# Tuning an antibody against filamentous hemagglutinin

A glutamine in a loop of filamentous hemagglutinin from Lysinibacillus is the landmark of this site, touched by both chains of the starting antibody Fv.

Target: MDELANSGVKYNPNDVVAVTKNADGKIVWLENGNSQAGFNHILNHADEFATKGINQSQLPEFITKAVSEGKIVGYQGKGTGRPIYEINFNGQTQRVAITTGSNGFIVGANPVSIK

Starting antibody: VH: EVQLQESGPGLVQPSQSLSITCTVSGFSLNDVFVHWVRQSPGKGLEWLGVIDIEDDKNYNAAFISRLSISKDNSKSQVFFKMNSLQTNDTAIYFCVRIDIRTGLLLYWGQGTLVTVSA VL: DVLMTQTPLSLPVSLGDQASISCRSSQTLVNKYGNTFLEWYLQKPGQSPKLLIYKVSNRYSGVPDRFSGSGSGTDFTLKISRVEAADLGVYYCFQQYNSRFTFGGGTKLEIK

Here is the predicted structure of the unmutated complex.
Amino acid sequence: MDELANSGVKYNPNDVVAVTKNADGKIVWLENGNSQAGFNHILNHADEFATKGINQSQLPEFITKAVSEGKIVGYQGKGTGRPIYEINFNGQTQRVAITTGSNGFIVGANPVSIK
Amino acid sequence: EVQLQESGPGLVQPSQSLSITCTVSGFSLNDVFVHWVRQSPGKGLEWLGVIDIEDDKNYNAAFISRLSISKDNSKSQVFFKMNSLQTNDTAIYFCVRIDIRTGLLLYWGQGTLVTVSA
Amino acid sequence: DVLMTQTPLSLPVSLGDQASISCRSSQTLVNKYGNTFLEWYLQKPGQSPKLLIYKVSNRYSGVPDRFSGSGSGTDFTLKISRVEAADLGVYYCFQQYNSRFTFGGGTKLEIK
Repeated sequence: MDELANSGVKYNPNDVVAVTKNADGKIVWLENGNSQAGFNHILNHADEFATKGINQSQLPEFITKAVSEGKIVGYQGKGTGRPIYEINFNGQTQRVAITTGSNGFIVGANPVSIK
Repeated sequence: EVQLQESGPGLVQPSQSLSITCTVSGFSLNDVFVHWVRQSPGKGLEWLGVIDIEDDKNYNAAFISRLSISKDNSKSQVFFKMNSLQTNDTAIYFCVRIDIRTGLLLYWGQGTLVTVSA
Repeated sequence: DVLMTQTPLSLPVSLGDQASISCRSSQTLVNKYGNTFLEWYLQKPGQSPKLLIYKVSNRYSGVPDRFSGSGSGTDFTLKISRVEAADLGVYYCFQQYNSRFTFGGGTKLEIK
């Protein structure tokens, strides 16, 4: 919160769900968002995450840890598409593709199967 | 300055395909979602589909069998193609950039009129 | 799919009147977080649609306070407390529930 406020990035403080820094030290954050971007959008994948053992209440922590601590193991989509992060979470190796806007706004996330 | 401009064929015969190009300026397609909306006298505004920053597409179910949206980020262009046009597809077609954080349809092109007539 | 029904289709008014436009959805628009992504757009003659209201009741930047939105669940209302000539045009409600997007049929606000 304080780091985001000091960054000069435009955000709505009442909607912030989580804030972290990526591997490059840049601020990345998750807002409640809308149907197309942010946490409300990621919740469209809630059942997919639950199948992997990540429940809805854990998603903000999982996503921010993946961005800050995860290893990029590939990319989903065209070119250098969305990064696929790998982390250990709840004792399980998990992969998640995370889309971040150029300003650090977390746009979306979807689970990725290891096999 | 954010701008979107649609370029289409104007007149199309029934059963032919429609192709519209949306050329954008003042922003990068790498950072935005682009929606397509049409407006007809019979139905007003009608949402058609969206392409996101990762080239994933979501289409109106009524159009999914004949609609294709794509883009070329290096050319700053979004492409709309719809097959098997009929006279009730006559409309003004818009490309629309959203504000990604709010999901709001804030930046509309001027629209291009497409008339489907034998 | 979510259907959006607007009433009336045409709303004749005199300048200075209050106007009220209704939008009803075929299902609740409240998501798991209690948010409702329901918007109102105005399209003036010869122009592209412009945002007025988002999240049911929030005026977009620059929108006069004579515009107000209200409602919940399936029933939503746009009110104009004192109609001006600049307010004439077609009003559309728009919903974004679970990546489904639907405009209402439109309401033409016009002079009697």

All structures and binding outcomes here are computed predictions, with no laboratory measurement behind them. Numbering is sequential along each chain.

That glutamine, target Q36, meets heavy-chain F33, H35 and G103 and light-chain F101. Each variant is built on and compared with the reference, the best design so far, initially the starting antibody.

## Light-chain F37E and F101N

Light-chain F37, in CDR-L1, lies against target N34 and N40, and F101, in CDR-L3, against target Q36. What happens when they become glutamate and asparagine?

Result: The pair is predicted to destabilize the complex. E37 keeps target N34 and hydrogen-bonds to the target S35 backbone, but N101 finds no lasting partner, and three hydrogen bonds elsewhere disappear. Polar groups seem a poor exchange for one or both rings.

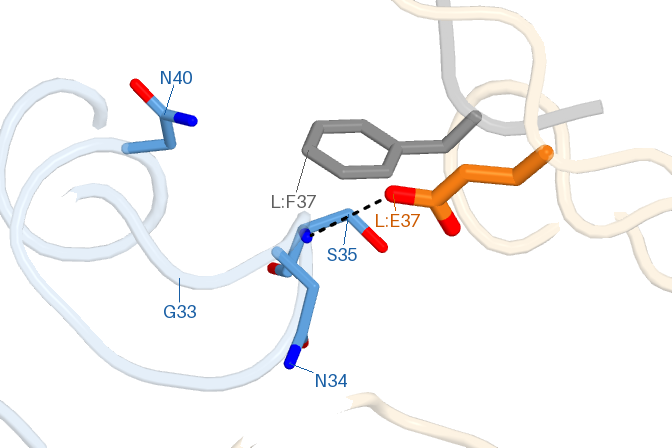
Light-chain F37E, with the old side chain gray, the new one orange and target N34, S35 and N40 blue. Here and below, any dashes link polar atoms that lie close in one sampled model; the text counts only contacts that most of the models share.

## Light-chain F37L and F101V

What if the same two rings, over target N34, N40 and Q36, give way to hydrophobic leucine and valine?

Result: Strong destabilization is predicted, and the antibody cannot be placed reliably on the target. Hydrophobicity alone appears insufficient at one or both positions.

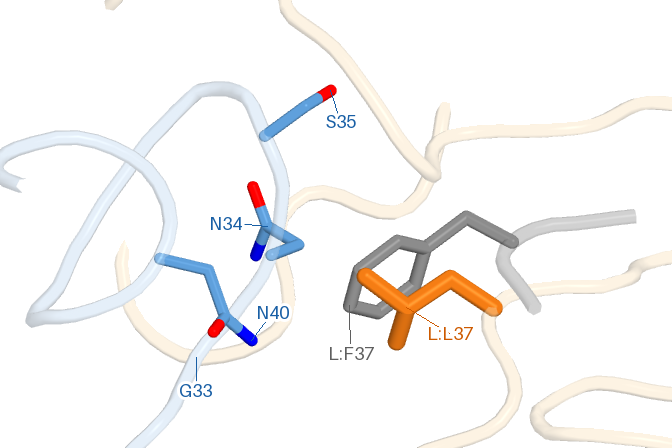
Light-chain F37L beside target N34, S35 and N40.

## Heavy-chain F33D

Heavy-chain F33, in CDR-H1, rests on target Q36 and V107. How does aspartate fare there?

Result: It is predicted to destabilize the complex greatly, leaving the binding geometry uncertain. A short, charged group probably cannot replace a ring against nonpolar valine.

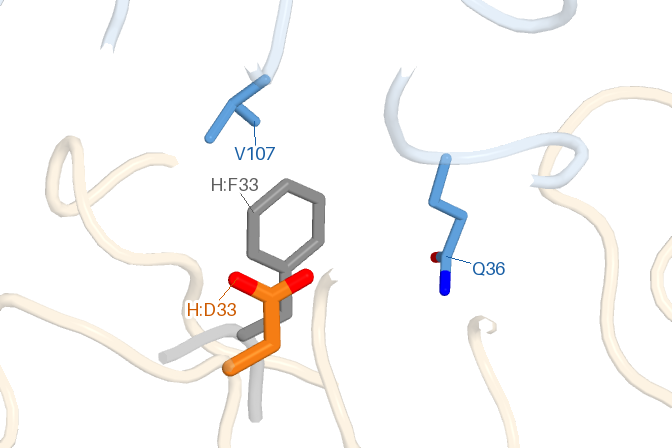
Heavy-chain F33D with target Q36 and V107.

## Heavy-chain T102Q

Heavy-chain T102, in CDR-H3, only grazes target N34. What does the longer glutamine do?

Result: Predicted stability is essentially unchanged, and the reference stays. Q102 makes the same glancing contact, suggesting that this side chain contributes little.

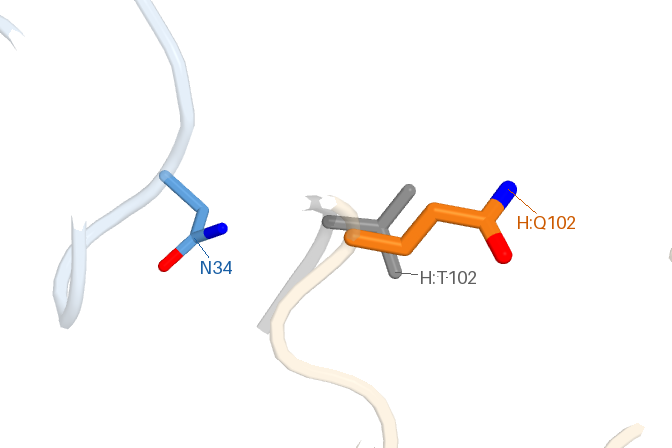
Heavy-chain T102Q near target N34.

## Heavy-chain T102L and light-chain F101S

Heavy-chain T102 skims target N34, while light-chain F101 covers target Q36. What follows from leucine and serine in their places?

Result: Together they are predicted to destabilize the complex. L102 remains peripheral and S101 loses steady contact. Heavy-chain I100 gains packing against target F105, but three hydrogen bonds to target S35 and Q36 go. The missing ring is the likelier cause, though it is not tested alone.

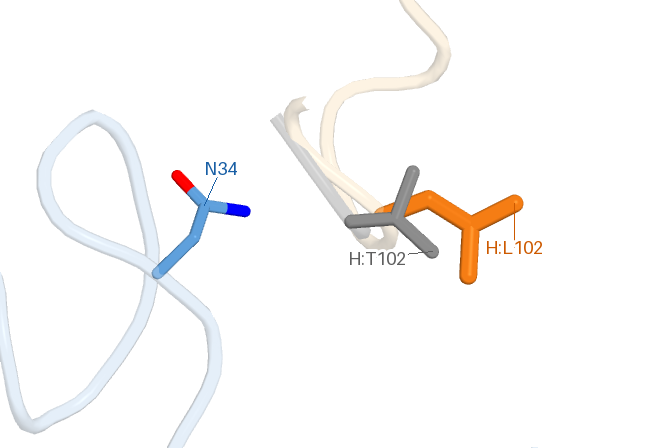
Heavy-chain T102L near target N34.

## Heavy-chain I100K and light-chain F37T

Heavy-chain I100, in CDR-H3, touches target V107 and hydrogen-bonds through its backbone to target N34. Light-chain F37 contacts target N34 and N40. How do lysine and threonine compare?

Result: The complex is predicted to be much less stable, with no dependable bound arrangement. Charge beside valine, loss of the ring, or both could be responsible.

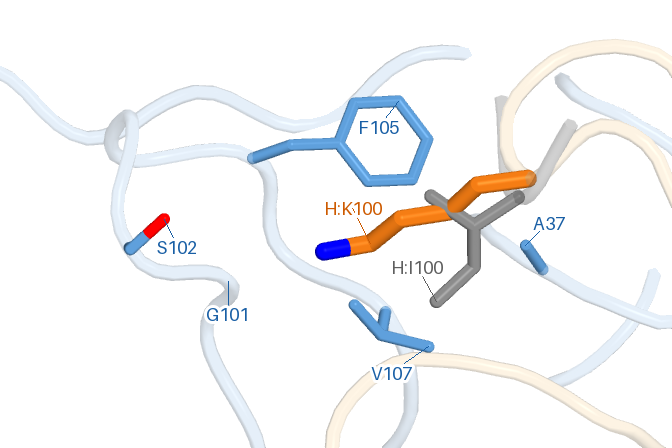
Heavy-chain I100K among target A37, F105 and V107.

## Light-chain N35E

Light-chain N35, in CDR-L1, brushes target N40. Does a negative charge here matter?

Result: The change is predicted to leave stability about level and is not kept. E35 hardly reaches target N40 either, and light-chain F37 loses its packing on that residue at no evident cost.

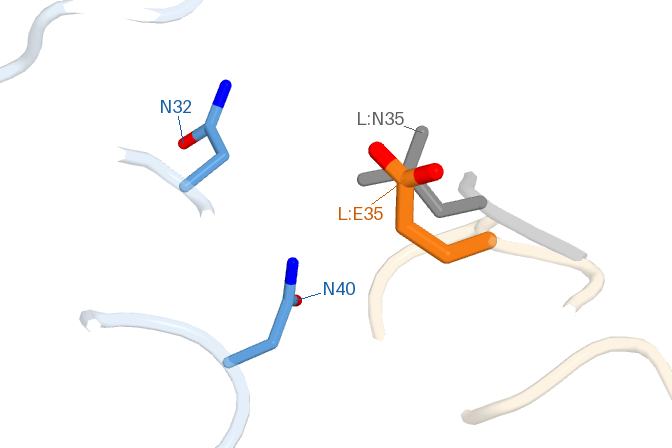
Light-chain N35E with target N32 and N40.

## Heavy-chain I53V and light-chain F37M

Heavy-chain I53, in CDR-H2, leans on target T99, and light-chain F37 on target N34 and N40. What comes of a smaller valine and a flexible methionine?

Result: This variant is predicted to destabilize the complex. Its placement is too uncertain to read contacts from. Methionine may lack the flat surface needed, although valine could share the blame.

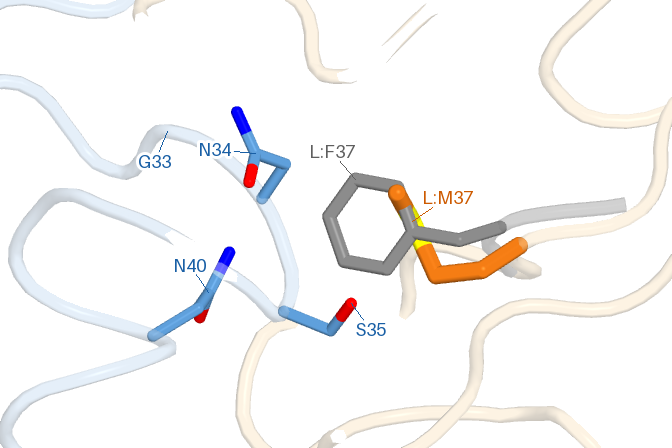
Light-chain F37M beside target N34, S35 and N40.

## Light-chain F37L

What if the only change is leucine for light-chain F37, the ring against target N34 and N40?

Result: This alone is predicted to destabilize the complex severely, and no trustworthy pose emerges. The target loop probably favors a broad aromatic face, consistent with every other replacement tried here.

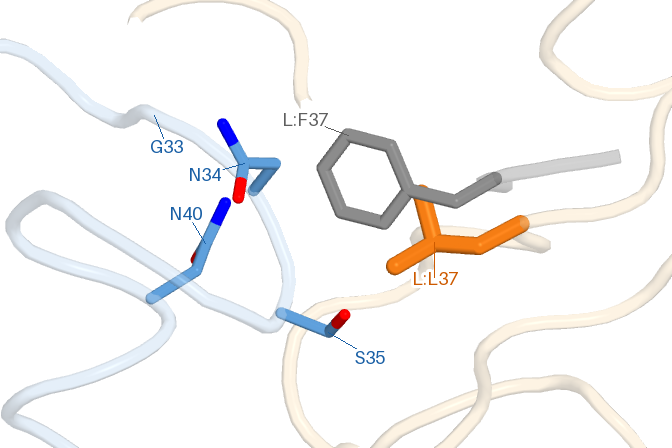
Light-chain F37L with target G33, N34, S35 and N40.

## Heavy-chain E54Q and light-chain K32R

Heavy-chain E54, in CDR-H2, sits against target R82 and T99, forming a salt bridge with the first and a hydrogen bond with the second. Light-chain K32, in CDR-L1, has no consistent target partner. What do glutamine and arginine bring?

Result: The pair is predicted to stabilize the complex, and this variant becomes the reference. Q54 retains the packing but gives up both polar links, while R32 reaches target A46 and forms a salt bridge with target D47. Light-chain Y33 gains packing and a hydrogen bond with target N32, and heavy-chain I100 shifts from target V107 to F105. A contact with target Y11 and a hydrogen bond to target S35 are lost. Arginine's reach to the acidic helix plausibly explains the gain, but neither change is isolated.

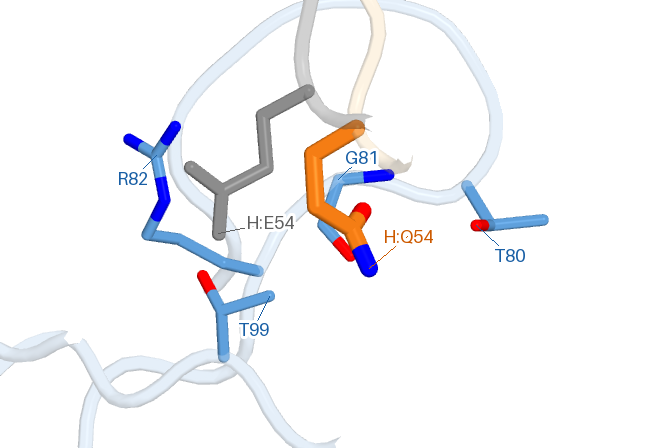
Heavy-chain E54Q with target G81, R82 and T99.

## Light-chain Y33L

Light-chain Y33, in CDR-L1, now hydrogen-bonds to target N32 and nestles against target N32, F39, N40 and L43. How does leucine do in its place?

Result: The change is predicted to stabilize the complex and joins the reference. L33 lets go of target N32 but holds the other three, and light-chain R32 gains contact with target L43. A compact nonpolar side chain may fit the patch around target F39 and L43 better.

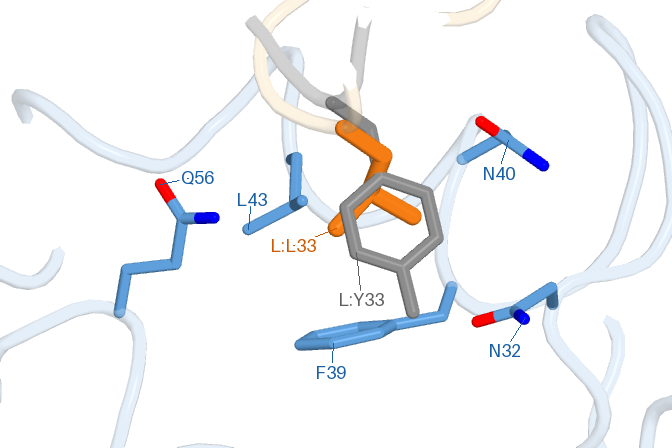
Light-chain Y33L among target N32, F39, N40 and L43.

## Heavy-chain H35N and G103S

Heavy-chain H35, in CDR-H1, hydrogen-bonds to target Q36, as does the backbone of G103 in CDR-H3. What happens with asparagine and serine?

Result: A large destabilization is predicted. S103 touches target N34 and Q36 and hydrogen-bonds to target S35, but N35 scarcely reaches target Q36, and both original bonds vanish. Heavy-chain D31 also loses its hold on target S102. The new contacts apparently cannot repay these losses.

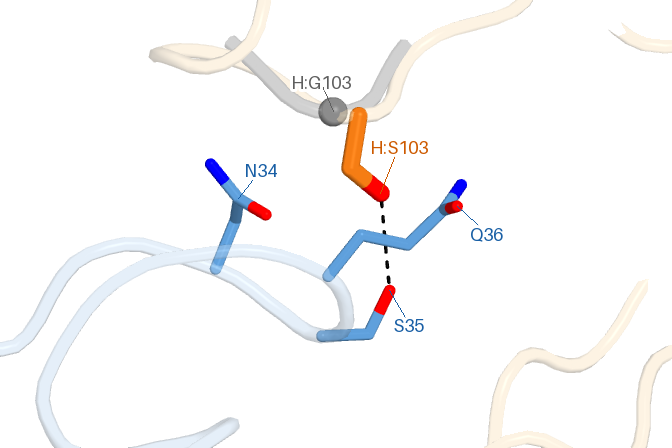
Heavy-chain G103S beside target N34, S35 and Q36.

## Heavy-chain I53L

Heavy-chain I53 rests on target T99. Does leucine, equal in size but differently branched, make a difference?

Result: Predicted stability holds roughly steady, so isoleucine stays. L53 touches target V107 as well as T99, an extra contact with no clear benefit.

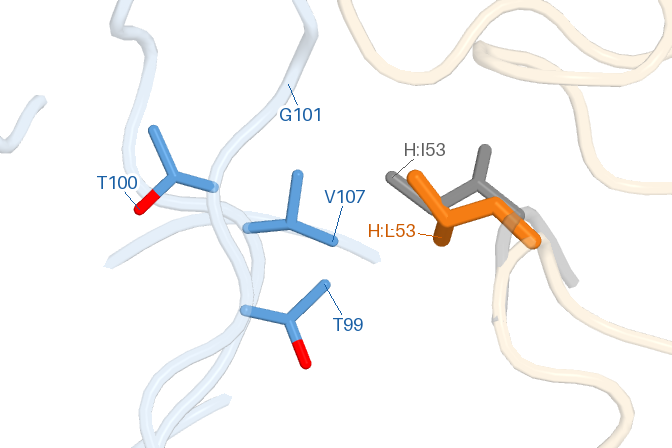
Heavy-chain I53L with target T99 and V107.

## Heavy-chain F33Y and R101I

Heavy-chain F33 now lies on target Q36 and A37. Heavy-chain R101, in CDR-H3, forms a salt bridge with target E31, touches target F105, and hydrogen-bonds to the target K10 backbone and, through its own backbone, to target N34. How do tyrosine and isoleucine fare?

Result: The two changes are predicted to destabilize the complex. Y33 keeps target Q36 and bonds to its backbone but loses target A37. I101 retains only target N34 and F105. The added hydroxyl may fit poorly, or branched isoleucine may offer nothing for the lost polar links.

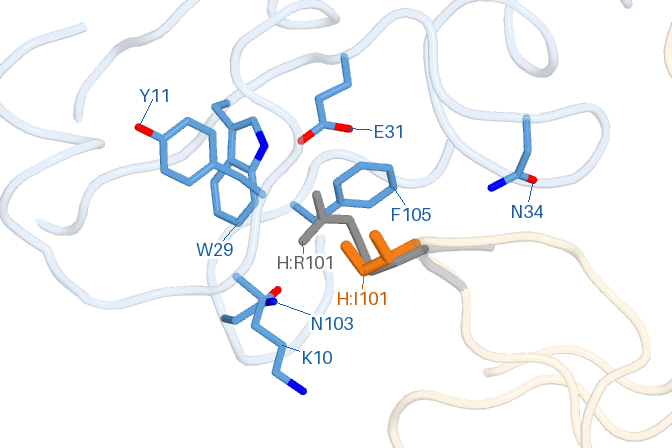
Heavy-chain R101I among target K10, E31, N34 and F105.

## Heavy-chain R101M and light-chain S99D

Heavy-chain R101 engages target K10, E31, N34 and F105, while light-chain S99, in CDR-L3, now hydrogen-bonds to target N44. What about methionine and aspartate?

Result: This pair is predicted to stabilize the complex, and both changes are kept. M101 drops arginine's polar links and lies against target W29 and F105, while D99 preserves the bond to target N44. Flexible methionine may suit the two aromatic rings, though aspartate could also contribute a stronger hydrogen bond.

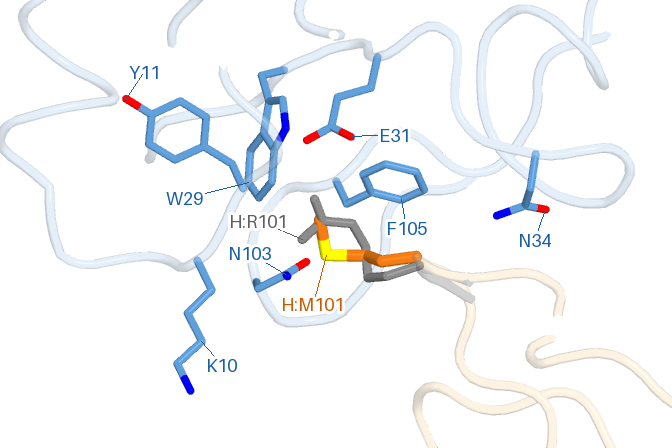
Heavy-chain R101M among target W29, E31 and F105.

## The final design

The best design carries heavy-chain E54Q and R101M with light-chain K32R, Y33L and S99D. Its complex is predicted to be far more stable than the starting one, with a confidently modelled interface.

Final antibody: VH: EVQLQESGPGLVQPSQSLSITCTVSGFSLNDVFVHWVRQSPGKGLEWLGVIDIQDDKNYNAAFISRLSISKDNSKSQVFFKMNSLQTNDTAIYFCVRIDIMTGLLLYWGQGTLVTVSA VL: DVLMTQTPLSLPVSLGDQASISCRSSQTLVNRLGNTFLEWYLQKPGQSPKLLIYKVSNRYSGVPDRFSGSGSGTDFTLKISRVEAADLGVYYCFQQYNDRFTFGGGTKLEIK

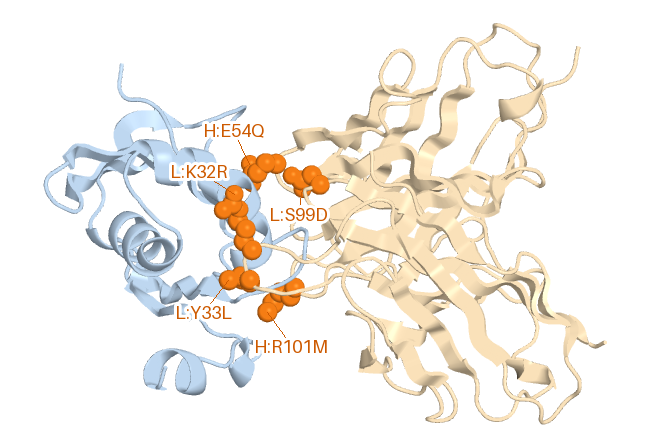
The whole final complex, with the target pale blue, the antibody pale orange and side chains that differ from the start as orange spheres.

## What does this target want from a binder?

The predictions favor rings and hydrogen bonds around target N34 to Q36: phenylalanine at light-chain 37 and heavy-chain 33 and, on evidence from paired changes, light-chain F101 and heavy-chain H35 and G103.

Around that core, they favor leucine at light-chain 33 against target F39 and L43, and aliphatic side chains at heavy-chain 53 and 100. Light-chain R32, facing target D47, is favored together with heavy-chain Q54. Likewise, heavy-chain M101, on target W29 and F105, is favored together with light-chain D99.

They argue against shrinking the core rings, putting charge beside target V107, or sacrificing hydrogen bonds to target Q36. The changes tried at heavy-chain 102 and light-chain 35 offer no predicted gain.